Mutating a minibinder against a Spirosoma response regulator receiver protein

The target is a response regulator receiver protein from Spirosoma, possibly a single domain of it: MRTQLNLTLPIQIPGYRHIQDAQSIRRLQGSGNYTLIYLRELDKPLLVSKSLIYFAEQLPDFIRVSKSSLINPTDIVKVIRWDARKMEIELSDGTTLPVARRRSAELLAVLQKQEDRRSLPQRGPAWTIQLAPSQLIRPYK

The starting minibinder is: QKLSKDEFLELAGRAFLNMLREGEVPKEKAGARRVFRAEMNRLRKDVPEITDADIERTFETYFNAQ

Modelled complex:
Amino acid sequence: MRTQLNLTLPIQIPGYRHIQDAQSIRRLQGSGNYTLIYLRELDKPLLVSKSLIYFAEQLPDFIRVSKSSLINPTDIVKVIRWDARKMEIELSDGTTLPVARRRSAELLAVLQKQEDRRSLPQRGPAWTIQLAPSQLIRPYK
Amino acid sequence: QKLSKDEFLELAGRAFLNMLREGEVPKEKAGARRVFRAEMNRLRKDVPEITDADIERTFETYFNAQ
């Protein structure tokens, strides 16, 4: 049903029932027994006693880049490949996070739909893709 | 992006205060302490620097802040 997305239940955050809009979340960081939730509107994260998987099941539009990091794709401003096996993302707050090797292809596929591949660099040992407008792409860093 | 001990305790205390205000933790102090201690003991497996004294101090601070 095409209207089912408009009826999606709000995100359920134990202890923070007033926060129901998934798009207020920049990213989530799991640490086994708890999750830190970074919001657009607050400098400090929320600590919630649920594993990252609890939230990942509620956030199908977020990208899991590692076992510990679930990212709102709108917060990603750069993708940096250092070599064939090492990739990182840079977030809007300047945070850099590693992308697990087995998750790199999924990340790039999601981002390719968003970017139309106009900025894809020549394959080399290193490259950077800038996702924010008006910035130069630097193929070596 | 590892939290310091003090940052962790502050965030855990704020989470506890929110749960008190939303009625998700017993209102009676001894029951609230028991729930908070159990949760913190589970969480500190990931933050071994946290001591029993840290837990009690944080409980008192945030229980009294409601």
């Amino acid at each position: 049903m095409r209207t089912q997305l408009n009826l999606t239940l709000p995100i359920q955050i134990p202890g923070y029932r007033h926060i129901q809009d998934a798009q207020s979340i920049r990213r989530l960081q799991g640490s086994g027994n708890y999750t830190l939730i970074y919001l657009r509107e607050l400098d400090k994260p929320l600590l919630v006693s649920k594993s990252l998987i609890y939230f990942a099941e509620q956030l199908p539009d977020f990208i899991r880049v590692s076992k510990s990091s679930l990212i709102n794709p709108t917060d990603i401003v750069k993708v940096i490949r250092w070599d064939a096996r090492k990739m990182e993302i840079e977030l809007s707050d300047g945070t850099t996070l590693p992308v697990a090797r087995r998750r790199s292809a999924e990340l790039l596929a999601v981002l390719q739909k968003q970017e139309d591949r106009r900025s894809l660099p020549q394959r080399g040992p290193a490259w950077t893709i800038q996702l924010a407008p008006s910035q130069l792409i630097r193929p070596y860093k | 992006q590892k939290l310091s001990k003090d940052e962790f305790l502050e965030l855990a205390g704020r989470a506890f205060l929110n749960m008190l205000r939303e009625g998700e933790v017993p209102k009676e102090k001894a029951g609230a302490r028991r729930v908070f201690r159990a949760e913190m003991n589970r969480l500190r497996k990931d933050v071994p620097e946290i001591t029993d004294a840290d837990i009690e101090r944080t409980f008192e601070t945030y229980f009294n802040a409601q």

All structures and binding changes here are computational predictions, not measurements.

The first variant is L3W+D46H. The binder's L3, in a loop, packs against target L36, and D46, in helix 2, hydrogen-bonds to the backbone of target N33. Placed in the starting design, the pair is predicted to shift binding very unfavorably. No reliable pose emerges, so contacts cannot explain the loss, though either ring may be too bulky.

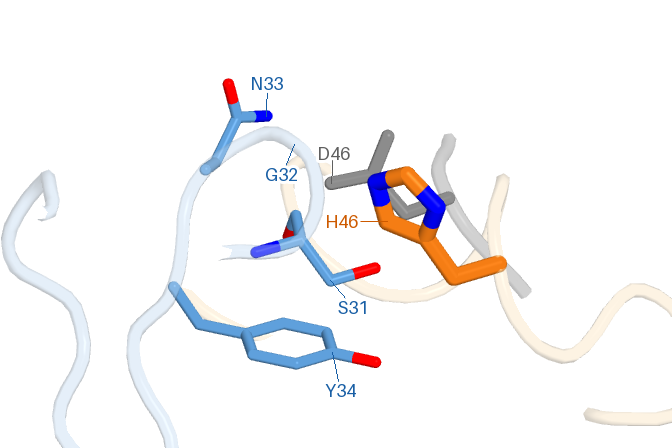
D46H near target S31, G32, N33 and Y34, with the old side chain gray, the new one orange and target residues blue. Here and below, any dashes link polar atoms that lie close in one sampled model; the description keeps to bonds found in a majority of the models.

V35A+D46N changes the same aspartate along with V35, a helix 2 residue without steady target contact. For this binder, the pair is predicted to help binding, and it becomes the running best. A35 also makes no steady contact, while N46 hydrogen-bonds to target N33 and the backbone of target S31. Unlike aspartate, an amide can donate hydrogen bonds, which may suit this polar patch, although neither mutation is tested alone.

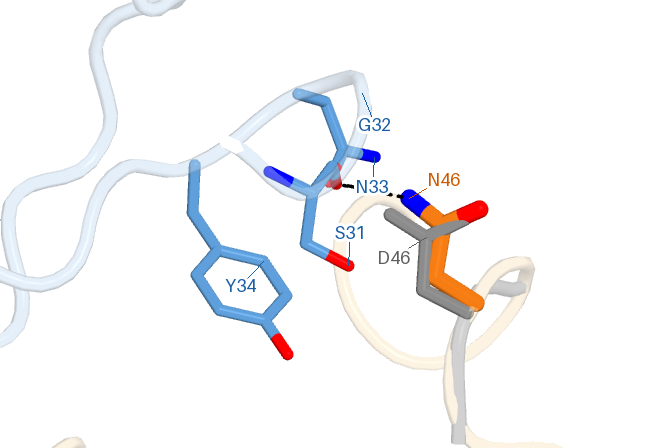
D46N beside target S31, G32, N33 and Y34.

F8L+R14S alters helix 1, where F8 packs against target Y34 and L47, and R14 sits near the like-charged target K44. Set against the running best, its predicted binding is inferior. L8 keeps Y34 but loses L47, and S14 only grazes target Y16. The lost packing plausibly outweighs any relief from charge repulsion.

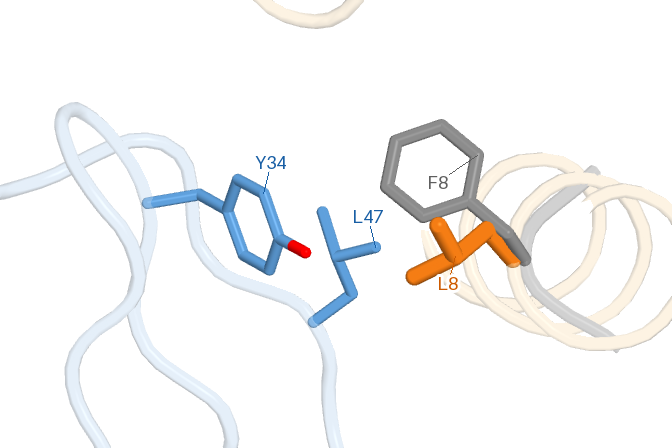
F8L with target Y34 and L47.

Next comes E22Q+L43M. In helix 1, E22 hydrogen-bonds to the backbone of the target's G15–R17 loop and forms a salt bridge with R17. In helix 2, L43 packs against target N33 and Y34. With these mutations, affinity will probably increase, and both are carried forward. Q22 gives up the salt bridge but hydrogen-bonds to R17 and the loop backbone, while M43 lies against target Y34, L47 and S49. Flexible methionine may fit this strand surface better than branched leucine, though either mutation could be responsible.

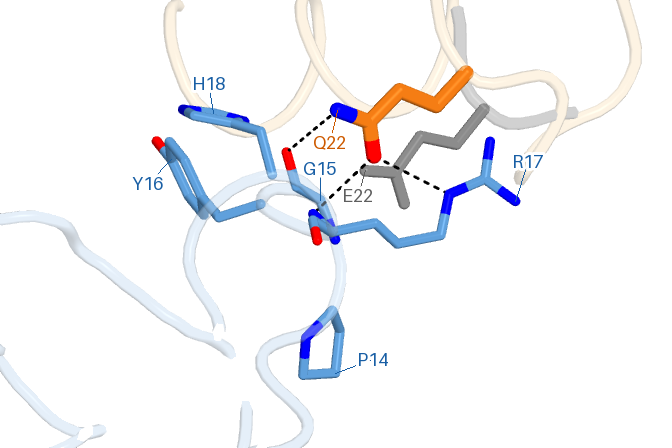
E22Q beside target P14 through H18.

F8Y+Q22N adds a hydroxyl to the ring resting on target Y34 and L47, and shortens the amide that engages target G15 and R17. In the running best, it shifts predicted binding sharply for the worse. Y8 hydrogen-bonds to Y34 but loses L47, and N22 scarcely reaches the loop. Asparagine is probably too short, and the hydroxyl may draw the ring off its hydrophobic partner.

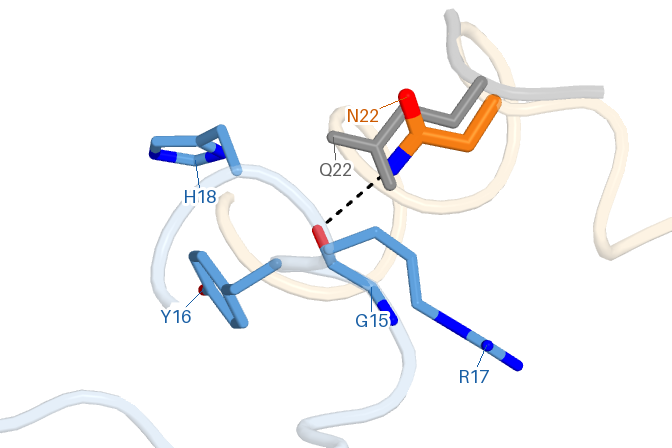
Q22N with target G15, Y16, R17 and H18.

E10H+N18F replaces two helix 1 residues: E10, which forms a salt bridge with target K44, and N18, which packs against target G15. The pair is predicted to hinder binding greatly. H10 has no steady contact, and F18 packs against target Y16 instead. The missing salt bridge could matter, or a large ring could sit poorly against the loop.

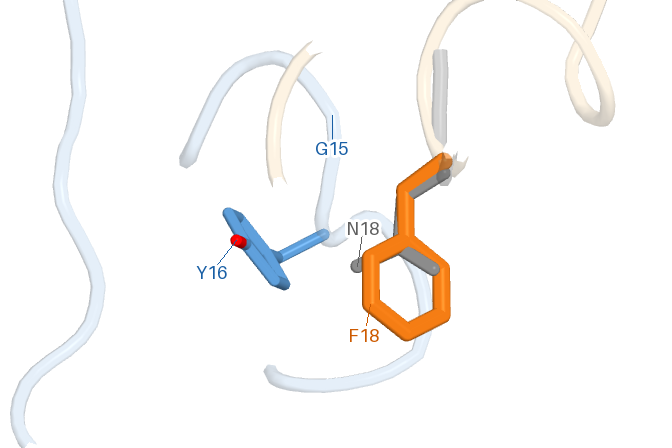
N18F near target G15 and Y16.

In M43H+K45L, the methionine on target Y34, L47 and S49 changes along with a neighboring lysine that only brushes target N33. Modelled binding is far inferior to that of the running best. L45 remains peripheral. H43 hydrogen-bonds to S49 but loses L47, and the binder's R42 loses hydrogen bonds to N33 and S49. A rigid, polar ring seems a poor substitute for methionine here.

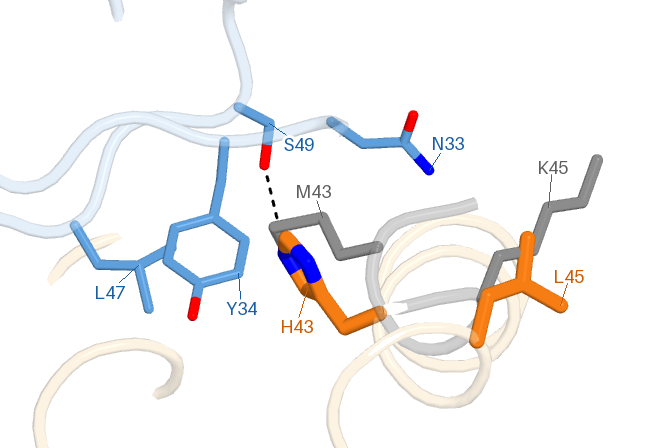
M43H+K45L with target N33, Y34, L47 and S49.

E39R+R42K stays in helix 2, where E39 hydrogen-bonds to target S49 and R42 to both N33 and S49. Affinity will probably decrease. R39 hardly touches S49, and K42 keeps only its packing and backbone hydrogen bond with N33. Lysine preserves the charge but lacks arginine's broad array of hydrogen-bond donors, and the loss of bonding to S49 at both positions is a likely cause.

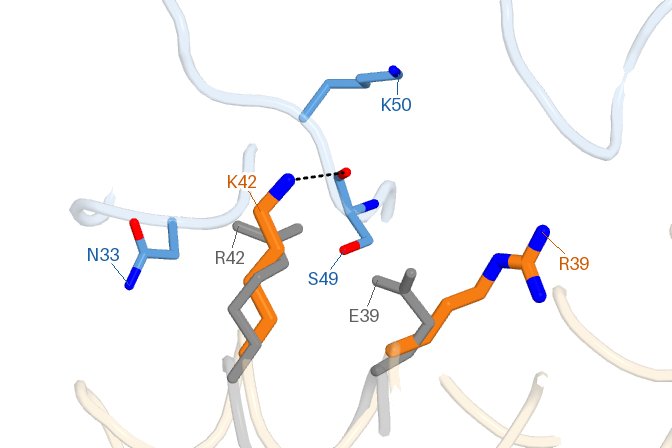
E39R+R42K near target N33, S49 and K50.

F8Y+A12T changes the phenylalanine on target Y34 and L47 and a helix 1 alanine at the edge of L47. Introduced into the running best, the pair is computed to shift binding strongly and unfavorably. There is no trustworthy pose to interpret. Both variants containing Y8 fare badly, which casts suspicion on the hydroxyl without isolating it.

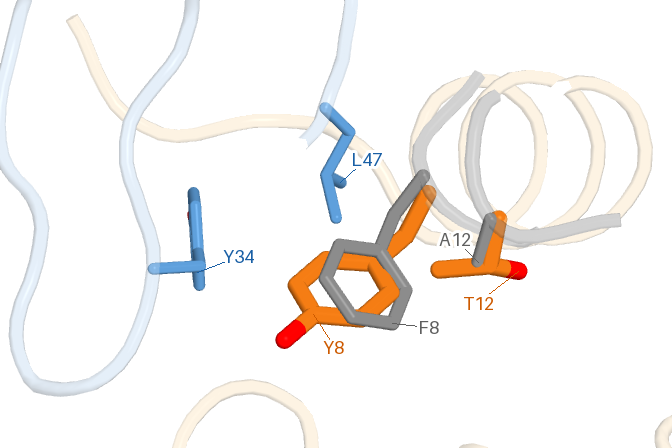
F8Y+A12T with target Y34 and L47.

Q1I+E10Q alters the binder's first residue, which grazes target L97, and the glutamate paired with target K44. For this binder, the pair is predicted to be roughly binding-neutral, and the running best stays. Neither new residue makes steady contact. The E10 salt bridge thus looks dispensable, which makes N18F the likelier culprit in E10H+N18F.

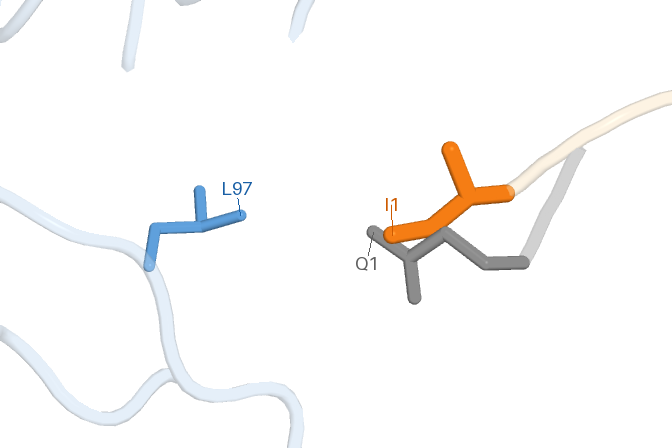
Q1I with target L97.

M19Y+E24V changes M19, a helix 1 residue lightly touching target G15, and E24, a loop residue that hydrogen-bonds to the G15 backbone and pairs with target R17. Against the running best, its predicted binding is much weaker. Y19 packs against target P14 and G15, but V24 makes no steady contact, and the binder's Q22 loses its bond to the R17 backbone. The added packing apparently cannot replace these polar links.

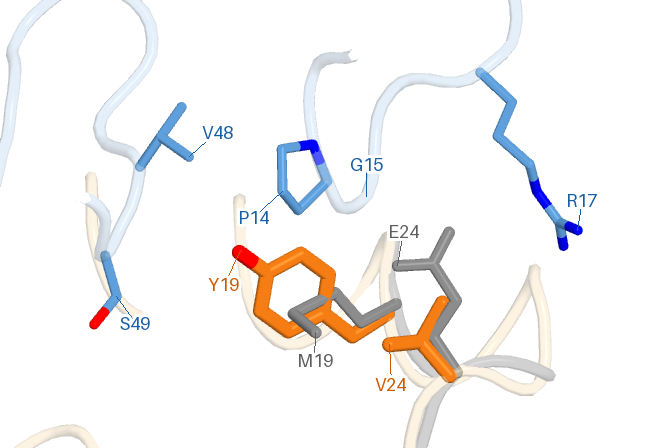
M19Y+E24V near target P14, G15, R17, V48 and S49.

L3P+Q22R replaces the leucine on target L36 and the glutamine bonded to target G15 and R17. Affinity is expected to fall. P3 still packs against L36, while R22 leaves its old partners for target H18. Arginine may be too long to meet the loop backbone, and R17 may repel its charge.

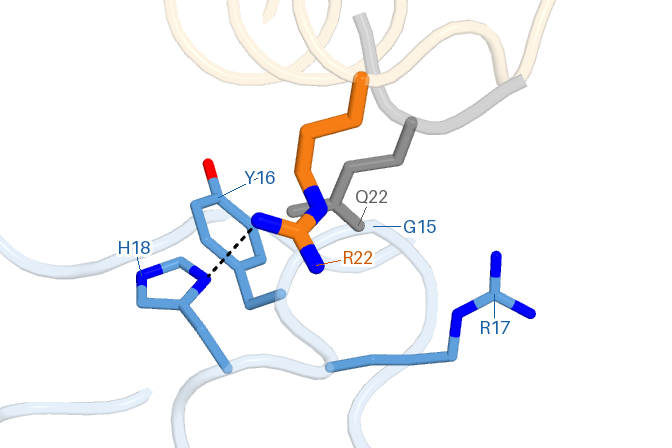
Q22R with target G15, Y16, R17 and H18.

A12M+R42K enlarges the alanine near target L47 and swaps the arginine bonded to target N33 and S49. In the running best, it produces a large unfavorable shift in predicted binding. M12 packs against L47, but K42 retains only its backbone hydrogen bond to N33. Both K42 variants lose the bonds to S49, suggesting that arginine matters, although crowding by M12 could contribute.

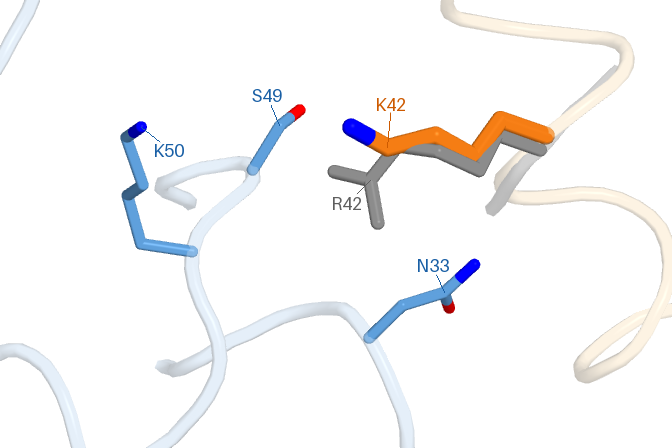
R42K near target N33, S49 and K50.

E24F+M43D changes the glutamate that engages target G15 and R17 and the methionine lying on target Y34, L47 and S49. The pair is predicted to hinder binding severely. No dependable pose is found, so any explanation rests on chemistry: phenylalanine cannot form the salt bridge, and aspartate would put a charge against a largely hydrophobic surface.

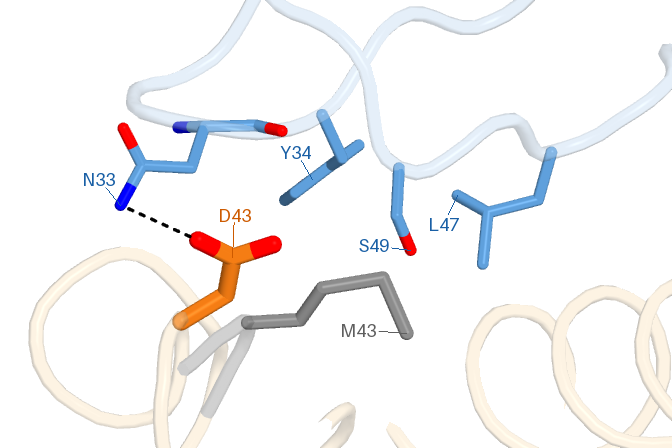
M43D with target N33, Y34, L47 and S49.

R14E+A15F alters adjacent helix 1 residues, the arginine near target K44 and an alanine packed against target Y16. Compared with the running best, its modelled binding is superior, and it takes over. E14 forms a salt bridge with K44, and F15 packs against target P14, L47, V48 and S49. Repulsion turns into attraction, and the ring appears to fill space that alanine left open, though their separate shares are unknown.

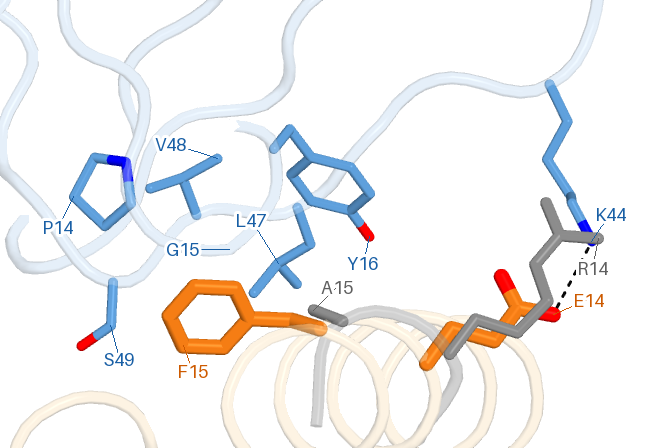
R14E+A15F with target P14, G15, Y16, K44, L47, V48 and S49.

F15D+Q22D replaces that ring and the glutamine now bonded to target G15, R17 and H18. With this pair, affinity will probably drop steeply. D15 touches only target L47, and D22 forms a salt bridge with R17 but loses the backbone hydrogen bonds. One aspartate likely leaves a hydrophobic site underfilled, while the other, like asparagine before it, seems too short.

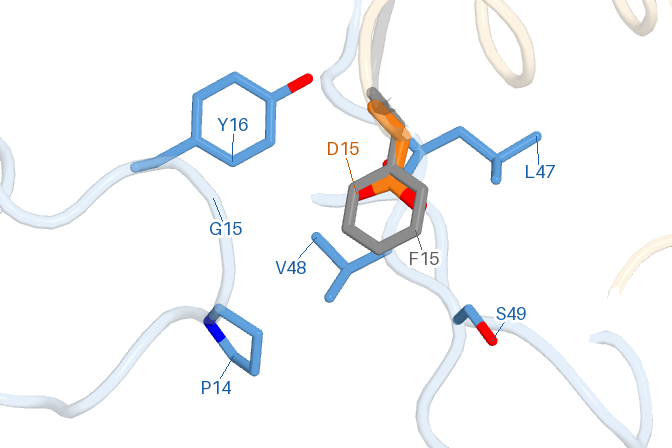
F15D near target P14, G15, Y16, L47, V48 and S49.

The best design overall carries R14E+A15F+E22Q+V35A+L43M+D46N. It has a confidently modelled interface and is predicted to bind far better than the starting design: QKLSKDEFLELAGEFFLNMLRQGEVPKEKAGARRAFRAEMNRMRKNVPEITDADIERTFETYFNAQ

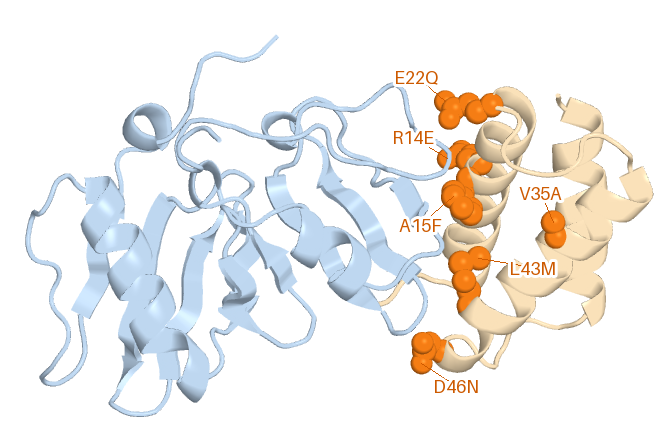
The final complex, with the target pale blue, the binder pale orange and side chains that differ from the start shown as orange spheres.

Since every variant pairs two mutations, the preferences at single positions are inferences. The predictions favor a hydrophobic center around target L47, with phenylalanine at binder positions 8 and 15 and methionine at 43, backed by L11. Together these also cover target P14, Y34 and V48.

Around that center, the predictions favor polar side chains of the right reach. The binder's Q22 and E24 hold the target's G15–R17 loop, E39 and R42 bond to target S49, and N46 meets the backbone of target S31. Near target K44, an acid at binder position 14 is preferred, while the one at 10 seems optional.

The predictions argue against polar or charged groups at binder positions 8, 15 and 43, shorter or positive side chains at 22, hydrophobic ones at 24, lysine at 42 and probably a large ring at 18. A new hydrogen bond or salt bridge seems a poor trade when it costs packing on target L47 or the hold on the target's loop backbone.